# Redesigning a minibinder against threonylcarbamoyl-AMP synthase

The target was threonylcarbamoyl-AMP synthase from Dichelobacter nodosus.

Target sequence: MNEKACWQLPQDKESVYRHIFAGGVFAYPTEAVYGLGGNPADERAVCEILRLKGRTAAKGLIMVAGNWAQCCGWVSGVSKRDQAEMMDWAGDYPTTFIVYAGEKLCAHVATADGKTAIRISQHPLIQELCALIGQPLLSTSANLSGQEPARSVAAVRQYFPDLPMVLGALGAAERPSRIIDWHSRQVIRA

Starting binder sequence: SSEYRRVLERLRRELEDYENSGKILRVEYIRLVHAAEQLADYLKDRDPEVYRETKRIVYEFGF

This is the structural model for those sequences.
Amino acid sequence: MNEKACWQLPQDKESVYRHIFAGGVFAYPTEAVYGLGGNPADERAVCEILRLKGRTAAKGLIMVAGNWAQCCGWVSGVSKRDQAEMMDWAGDYPTTFIVYAGEKLCAHVATADGKTAIRISQHPLIQELCALIGQPLLSTSANLSGQEPARSVAAVRQYFPDLPMVLGALGAAERPSRIIDWHSRQVIRA
Amino acid sequence: SSEYRRVLERLRRELEDYENSGKILRVEYIRLVHAAEQLADYLKDRDPEVYRETKRIVYEFGF
């Protein structure tokens, strides 16, 4: 099962595509740690992530995308001028922006105040994944409650033995992403 | 010390209450998690036991 559930891009792109749009959840490497991903429009994927992590829906989830064109309808209140400015931040260090949610999200990705979180990632695998699906991807750390995020395939398999994964290298970031509330321009996490 | 443990217990309670309320404001939730991260950084060389407990909270409630 684990060998069958370990995908490589671009070789396995059709399997990954089909899995995502069937509401499947999978692990993949990000800038700092392994993450769990799925389709942010799909309640099945959102609920499965919450179940795997033992979490309620109330706090929302994060999305990652490869570029702003992929984000149309998934976030709102982000002008082209905002996008250019945000890319300066993202080019400096991985940055997550708190923005208003767009209409394409299912309810559990945004918090009750209508806000969601989006990172425009320069990680090559995330770029490939988001280009494959033409939209943002759910992202949250790959860990069981109270335990540190997975930083290896072995750790992912330990936490989630039956979970499919997309193979690749972690990025170079050693700290979590910066977090900026875009509306207020406050840096919440440096 | 017991002072650090009291701070930690308050943070855990606030995060649990917030998560269970269904009324999470995204920025305020993130600020609470970040406060736990900052407490962990402070405790790393001062109180290793409470440090480890604080890290578990960060991992439980973080993104």

Every structure and every effect on binding here came from a computer prediction, not from a measurement at the bench.

## I24S, Y59S and F63N

We began with three changes to the starting design, our first template. Binder Ile24 rested on target Ala58 and Lys59, binder Tyr59 lay along the target's Gly146 to Pro149 loop, and binder Phe63 touched target Ile62.

For this variant, we'd expect binding to be far weaker than the template's. No reliable pose emerged. Small polar side chains probably gave up too much packing, though we couldn't blame any one change.

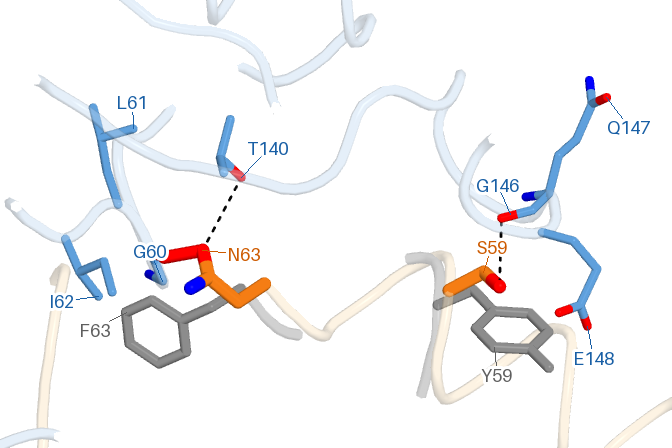
Y59S and F63N, with old side chains in gray, new ones in orange and target residues, including Ile62, Thr140 and Gln147, in blue. Each close-up shows one of several predicted models, with close polar atoms joined by dashes; the text follows the consensus of the predictions, so the two can differ.

## Y29D

Next came Y29D alone. Binder Tyr29 had leaned against target Lys59.

Compared with the template, Y29D produced looser predicted binding, and the binder's placement became uncertain. An acid beside a lysine sounds attractive, but lysine also has a long hydrocarbon stem, which the ring probably suited better.

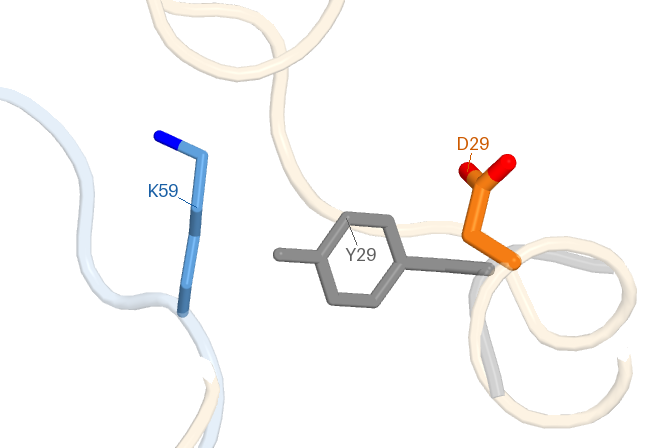
Y29D beside target Lys59.

## E19L, I24Y and V27N

Here binder Glu19 hydrogen-bonded to target Thr56, binder Ile24 met target Ala58 and Lys59, and binder Val27 touched target Asp181 and Ile188.

This set underperformed the template in predicted binding. Without a trustworthy pose, we had no new contacts to explain why.

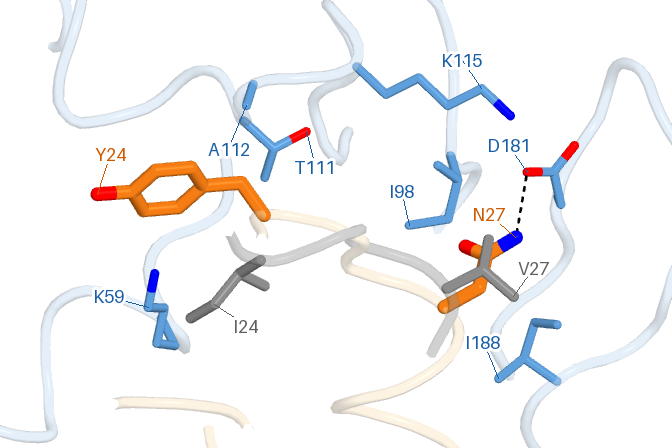
I24Y and V27N, with target residues including Lys59, Ile98 and Asp181.

## E19F, R26S and F61Y

Binder Arg26 touched target Gly60, Ile98, Thr111 and Thr116 and hydrogen-bonded to target Leu61 and Asp113. Binder Glu19 bonded to target Thr56, and the backbone of binder Phe61 to target Lys59.

Together, these changes had a roughly neutral influence on predicted binding, so the template stayed. The pose shifted: binder Phe19 settled on target Arg55, Ala58 and Lys59, binder Tyr61 bonded to target Arg55, and binder Ser26 just grazed target Lys115. New contacts may have offset those lost.

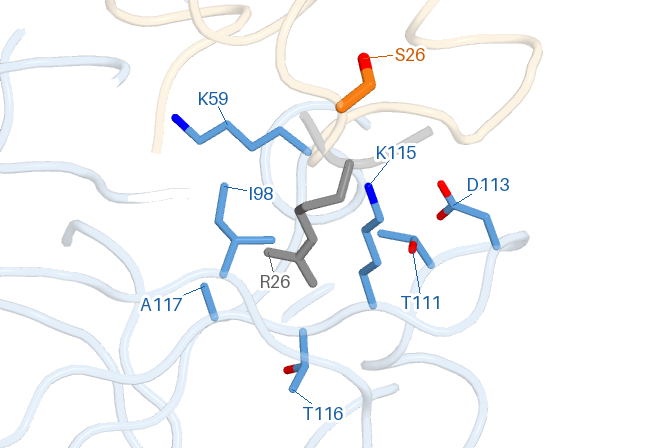
R26S among target residues including Ile98, Thr111 and Lys115.

## E19N, V27W and E60T

This step revisited binder Glu19, by target Thr56, and binder Val27, by target Asp181 and Ile188. Binder Glu60 only brushed the target's loops.

We'd expect this variant to bind about as well as the template, which we kept. Again the binder moved, with its Trp27 taking over much of the target patch its Arg26 had covered. Binder Asn19 hydrogen-bonded to target Lys59, and binder Thr60 to target Arg55 and Gly146. It looked like an even trade.

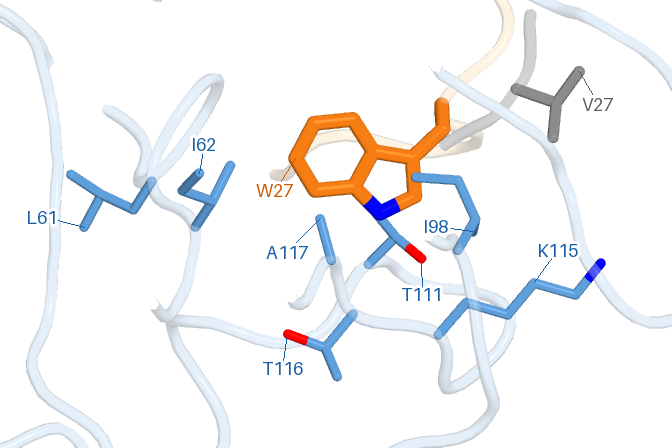
V27W with target residues including Ile98, Thr111 and Thr116.

## I24A, R31E and Y59R

Binder Arg31 hydrogen-bonded to target Gln186 and lay against target Ile188. Binder Ile24 and Tyr59 covered the target loops around Lys59 and Gln147, respectively.

Relative to the template, these changes gave much looser modelled binding, with no dependable pose. Lost packing or the charge reversal could each have contributed.

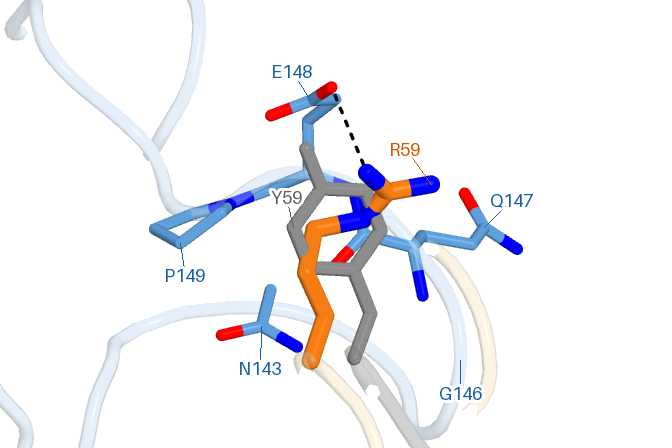
Y59R beside target Asn143 and Gly146 to Pro149.

## E19F, R26A and G62E

The backbone of binder Gly62 hydrogen-bonded to target Arg55. Binder Glu19 bonded to target Thr56, and binder Arg26 covered the patch around target Ile98.

In the prediction, this set fell far short of the template, and no convincing pose was found. E19F had been tolerated alongside another short residue at 26, so suspicion fell on losing glycine's backbone freedom, though G62E was never tested alone.

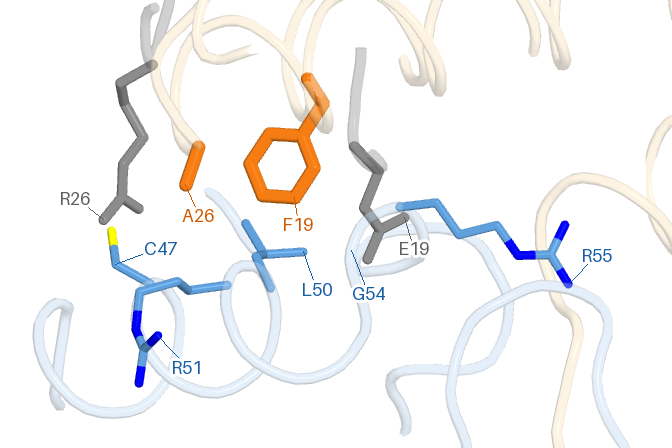
R26A and E19F, with the old binder laid onto the new pose and target residues including Leu50, Arg51 and Arg55.

## I24A, R26P and V27R

These changes clustered where the binder's second helix began. Its Ile24, Arg26 and Val27 sat against target patches around Lys59, Ile98 and Asp181, respectively.

The combination was predicted to strongly disfavor binding, and the pose was unresolved. Proline lacks a backbone amide hydrogen, so it might have broken the bond to target Asp113, but the neighboring changes could also have hurt.

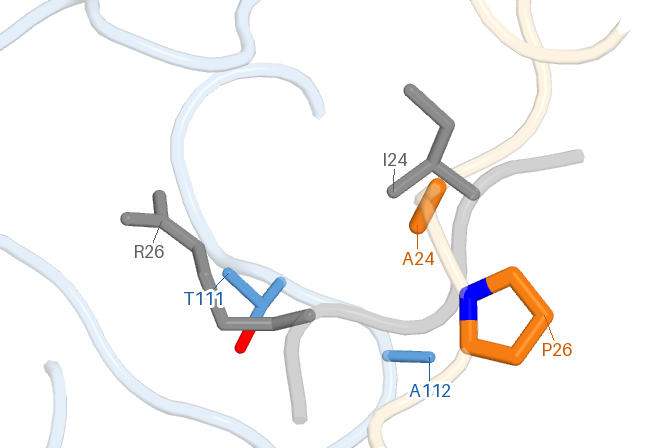
R26P and I24A, with the old binder laid onto the new pose, and target Thr111 and Ala112.

## L25Y

Binder Leu25, in a loop, rested against target Asp113.

For L25Y, we'd expect binding on par with the template's, and it wasn't carried forward. The tyrosine touched the same aspartate, while binder Glu19 and Tyr29 gained polar contacts with target Lys59. The larger ring apparently added little overall.

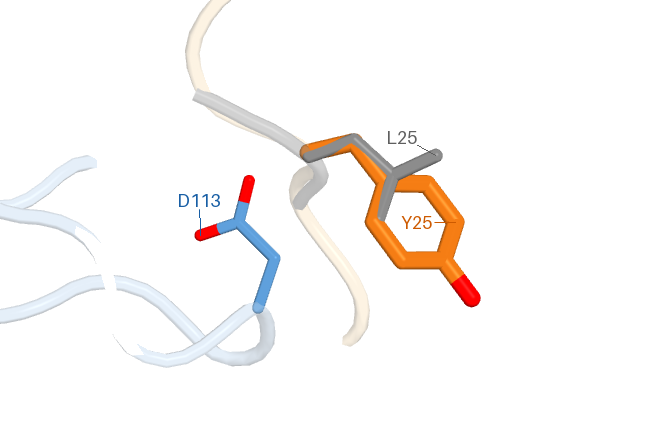
L25Y beside target Asp113.

## I24V, L25E and I30M

Binder Ile30 sat on a hydrophobic surface formed by target Ile98, Ile179 and Ile188. Binder Ile24 touched target Ala58 and Lys59, and binder Leu25 touched target Asp113.

Compared with the template, these changes produced tighter predicted binding, and this became our new template. Binder Val24 added target Thr111, binder Glu25 stayed against target Asp113, and binder Met30 met target Ile62, Ile98 and Ile179. Binder Val27 also reached target Ile98. Flexible methionine and smaller valine may have let the helix seat better, though no single change could be credited.

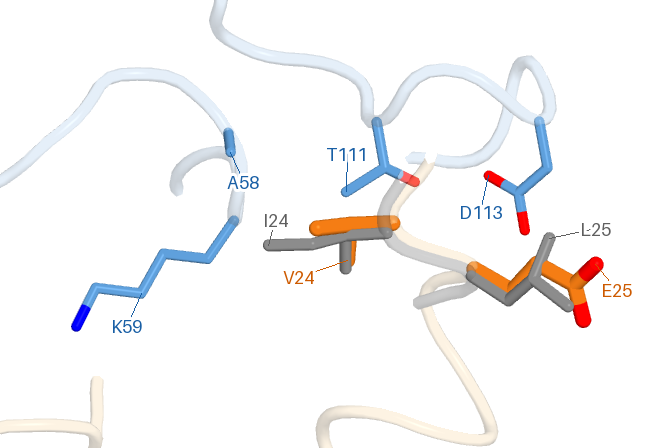
I24V and L25E with target Ala58, Lys59, Thr111 and Asp113.

## R26L

Binder Arg26 still lay on target Gly60, Ile98, Thr111 and Thr116, with hydrogen bonds to the backbones of target Leu61 and Val109 and from its own backbone to target Asp113.

R26L outperformed the template in predicted binding and was carried forward. Leucine nestled against target Ile98, Thr111, Lys115 and Thr116, keeping the Asp113 bond. Burying a charge is costly, and arginine's extra hydrogen bonds perhaps hadn't repaid that cost.

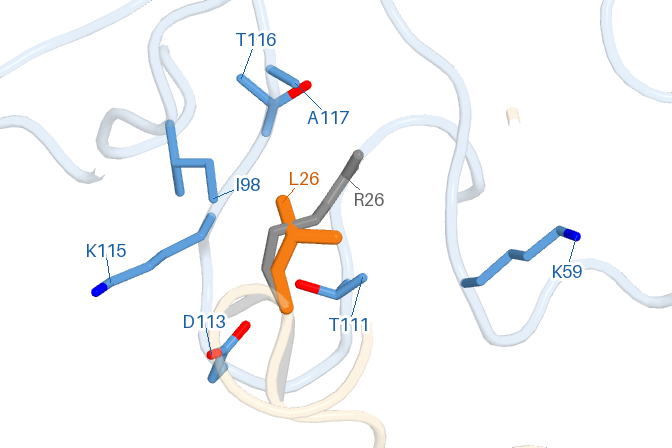
R26L among target residues including Ile98, Thr111, Lys115 and Thr116.

## H34E

Further along that helix, binder His34 leaned on target Arg189.

H34E was predicted to disfavor binding. The glutamate touched target Ile188 and Arg189 but formed no salt bridge, and binder Glu37 lost its packing against that arginine. A second acid may have interfered with a pairing already in place.

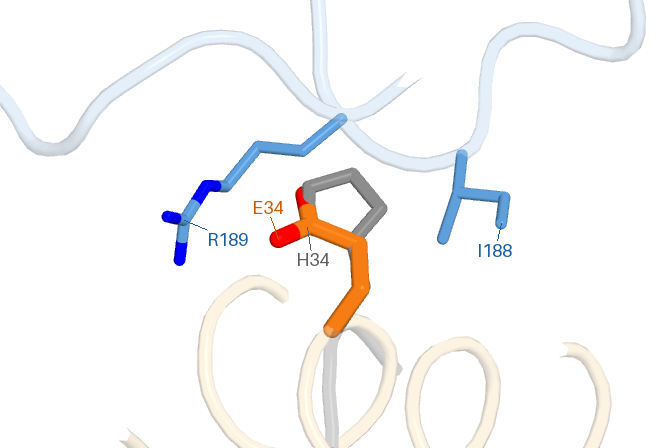
H34E beside target Ile188 and Arg189.

## N20D, H34A and V58I

Of the binder's Asn20, His34 and Val58, only the histidine steadily touched the target, at Arg189.

For this variant, we'd expect stronger binding than the template's, and all three changes were kept. Binder Ala34 merely skimmed target Ile188 and Arg189, while binder Asp20 and Ile58 made no lasting contact. The contacts didn't explain the gain; alanine's liking for helices was one possibility.

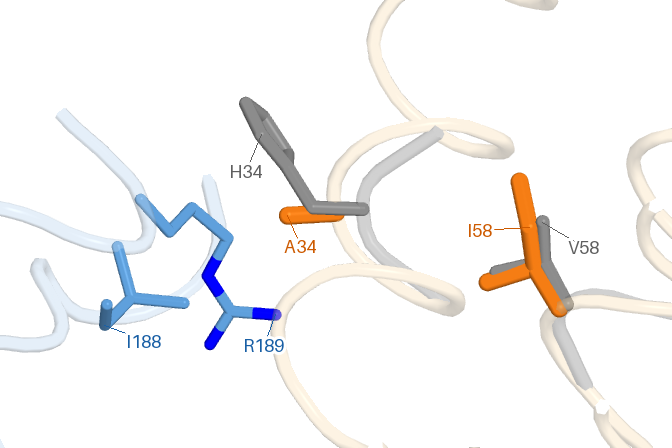
H34A and V58I, with target Ile188 and Arg189.

## V27R, R31Y and E60A

Binder Val27 now touched target Ile98 and Asp181. Binder Arg31 bonded to target Gln186 and touched Ile188, and the backbone of binder Glu60 bonded to target Lys59.

Against the template, these changes gave looser computed binding. Binder Arg27 did form a salt bridge with target Asp181, but without valine's contact to target Ile98. Binder Tyr31 kept only target Ile188, and binder Ala60 hardly engaged. The new bridge apparently couldn't cover the losses.

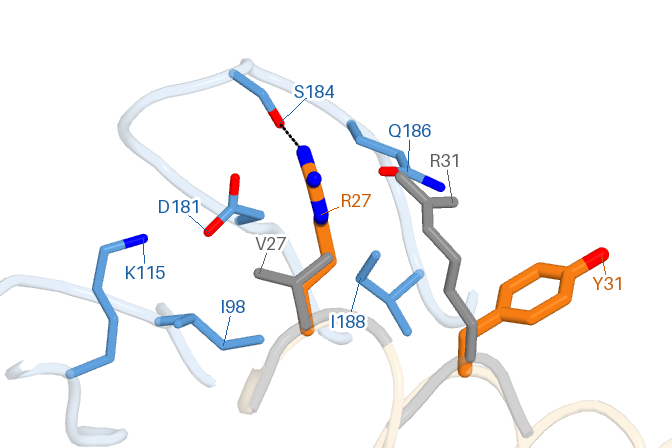
V27R and R31Y with target residues including Asp181, Ser184, Gln186 and Ile188.

## F63T

The binder's terminal Phe63 lay against target Lys59 and Ile62, while its backbone bonded to target Thr140 and Ser141.

F63T trailed the template in predicted binding. Threonine kept backbone bonds to both and touched target Gly60 and Ile62, while binder Met30 lost target Ile179. That suggested the ring itself mattered, probably through broader nonpolar packing.

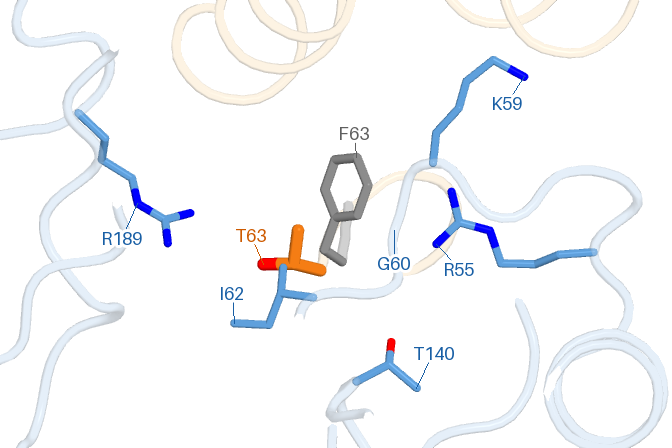
F63T with target residues including Lys59, Gly60, Ile62 and Thr140.

## E19V, M30A and A34S

Binder Glu19 formed a salt bridge with target Lys59, binder Met30 covered target Ile98 and Ile179, and binder Ala34 scarcely reached the target.

These changes heavily disfavored binding in the prediction. Binder Val19 had no steady partner and binder Ala30 only grazed the surface, although binder Ser34 bonded to the backbone of target Ile188. Losing a charge pair and hydrophobic bulk together probably outweighed that bond.

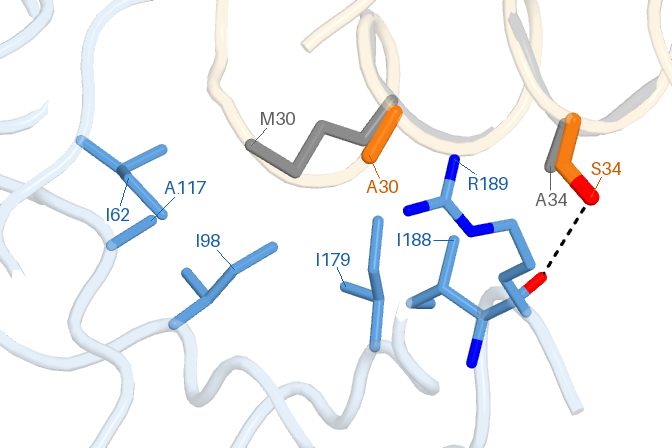
M30A and A34S with target residues including Ile98, Ile179 and Ile188.

## V24Y, V27K and F63S

Binder Val24 touched target Ala58, Lys59 and Thr111; binder Val27, target Ile98 and Asp181; and binder Phe63, target Lys59 and Ile62.

Here we'd expect far weaker binding than the template's. Binder Tyr24, Lys27 and Ser63 lost target Ala58, Ile98 and Ile62, respectively, and binder Arg31 let go of target Gln186 and Ile188. Removing the terminal ring likely hurt again, perhaps compounded by replacing the compact valines.

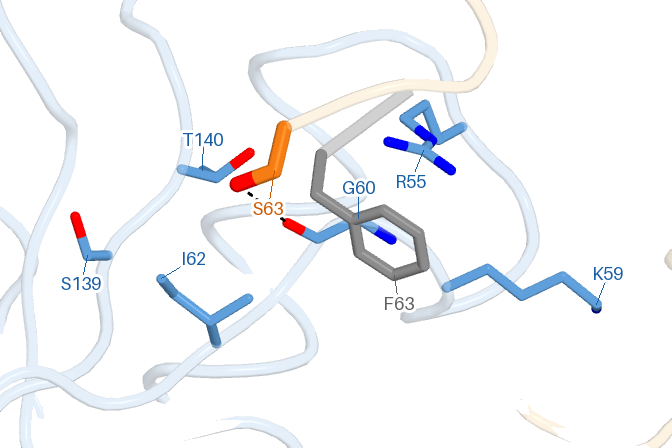
F63S with target residues including Gly60, Ile62 and Thr140.

## L26Y, V27W and F63Q

Binder Leu26 and Val27 shared target Ile98, and binder Phe63 rested on target Lys59 and Ile62.

Compared with the template, these changes produced much looser predicted binding. Binder Tyr26 stayed in its patch and binder Gln63 kept its backbone bonds, but binder Trp27 touched only target Gln186, and binder Val24 lost its packing. Adjacent large rings may have crowded the interface, though losing the phenylalanine could also have mattered.

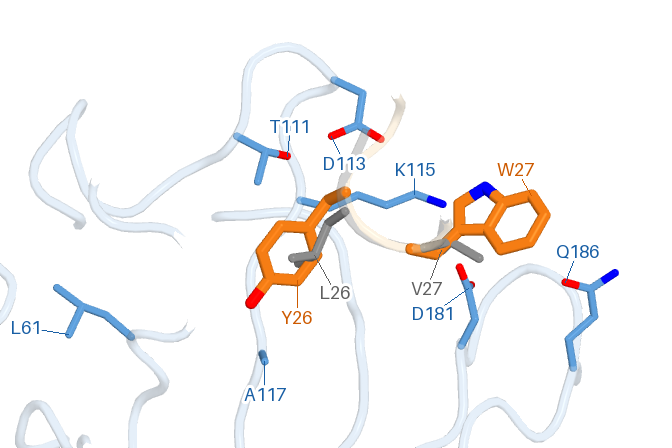
L26Y and V27W with target residues including Thr111, Lys115 and Gln186.

## V24L, Y29E and Y59H

Binder Val24 and Tyr29 both touched target Lys59, while binder Tyr59 lined the target's Gly146 to Pro149 loop and bonded through its backbone to target Asn143.

This set greatly underperformed the template in modelled binding. Binder His59 held the loop, but binder Leu24 kept only target Thr111, and binder Glu29 met target Lys59 without a salt bridge. Binder Met30 also lost target Ile98 and Ile179, suggesting that the disturbance spread.

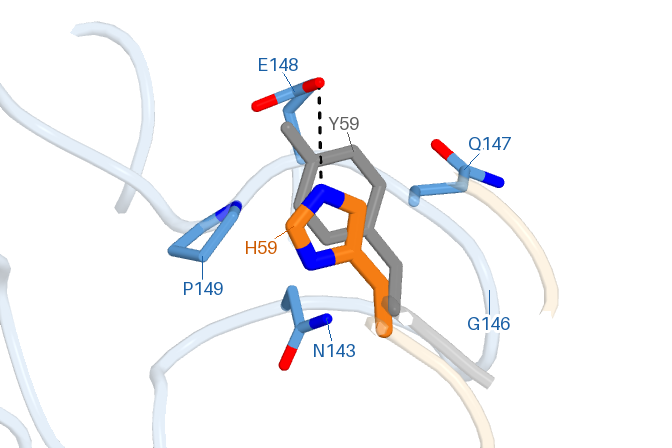
Y59H beside target Asn143 and Gly146 to Pro149.

## The design with N20D, I24V, L25E, R26L, I30M, H34A and V58I

The best design carried these changes, had a confidently modelled interface, and was predicted to bind far better than the start.

Final sequence: SSEYRRVLERLRRELEDYEDSGKVELVEYMRLVAAAEQLADYLKDRDPEVYRETKRIIYEFGF

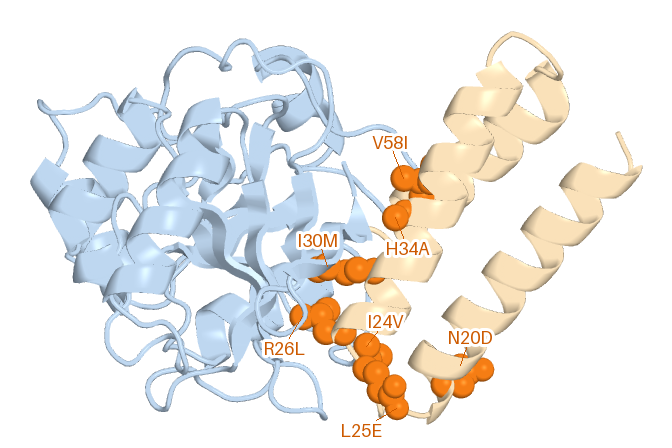
The whole final complex, with the target in pale blue, the binder in pale orange and side chains that differ from the start as orange spheres.

So what did this target want? The predictions favored moderately sized nonpolar side chains around target Ile98, Thr111 and Ile179, supplied by binder Val24, Leu26, Val27 and Met30. Leucine at 26 was the only gain isolated by a single change.

They also favored aromatic rings: binder Tyr29 against target Lys59, binder Phe63 against target Ile62 and, on evidence from combined changes only, binder Tyr59 along the target's Gly146 loop. Backbone hydrogen bonds held the binder's tail. Binder Glu19, Glu37 and Asp41 paired with target Lys59, Arg189 and Arg175, respectively, and binder Arg31 bonded to target Gln186. Binder position 25 was permissive, and alanine sufficed at 34.

The predictions argued against acids at binder positions 29 and 34 and polar replacements for its Phe63. More tentatively, they disfavored shrinking its Met30, putting a positive charge at 27, or placing large rings at both 26 and 27.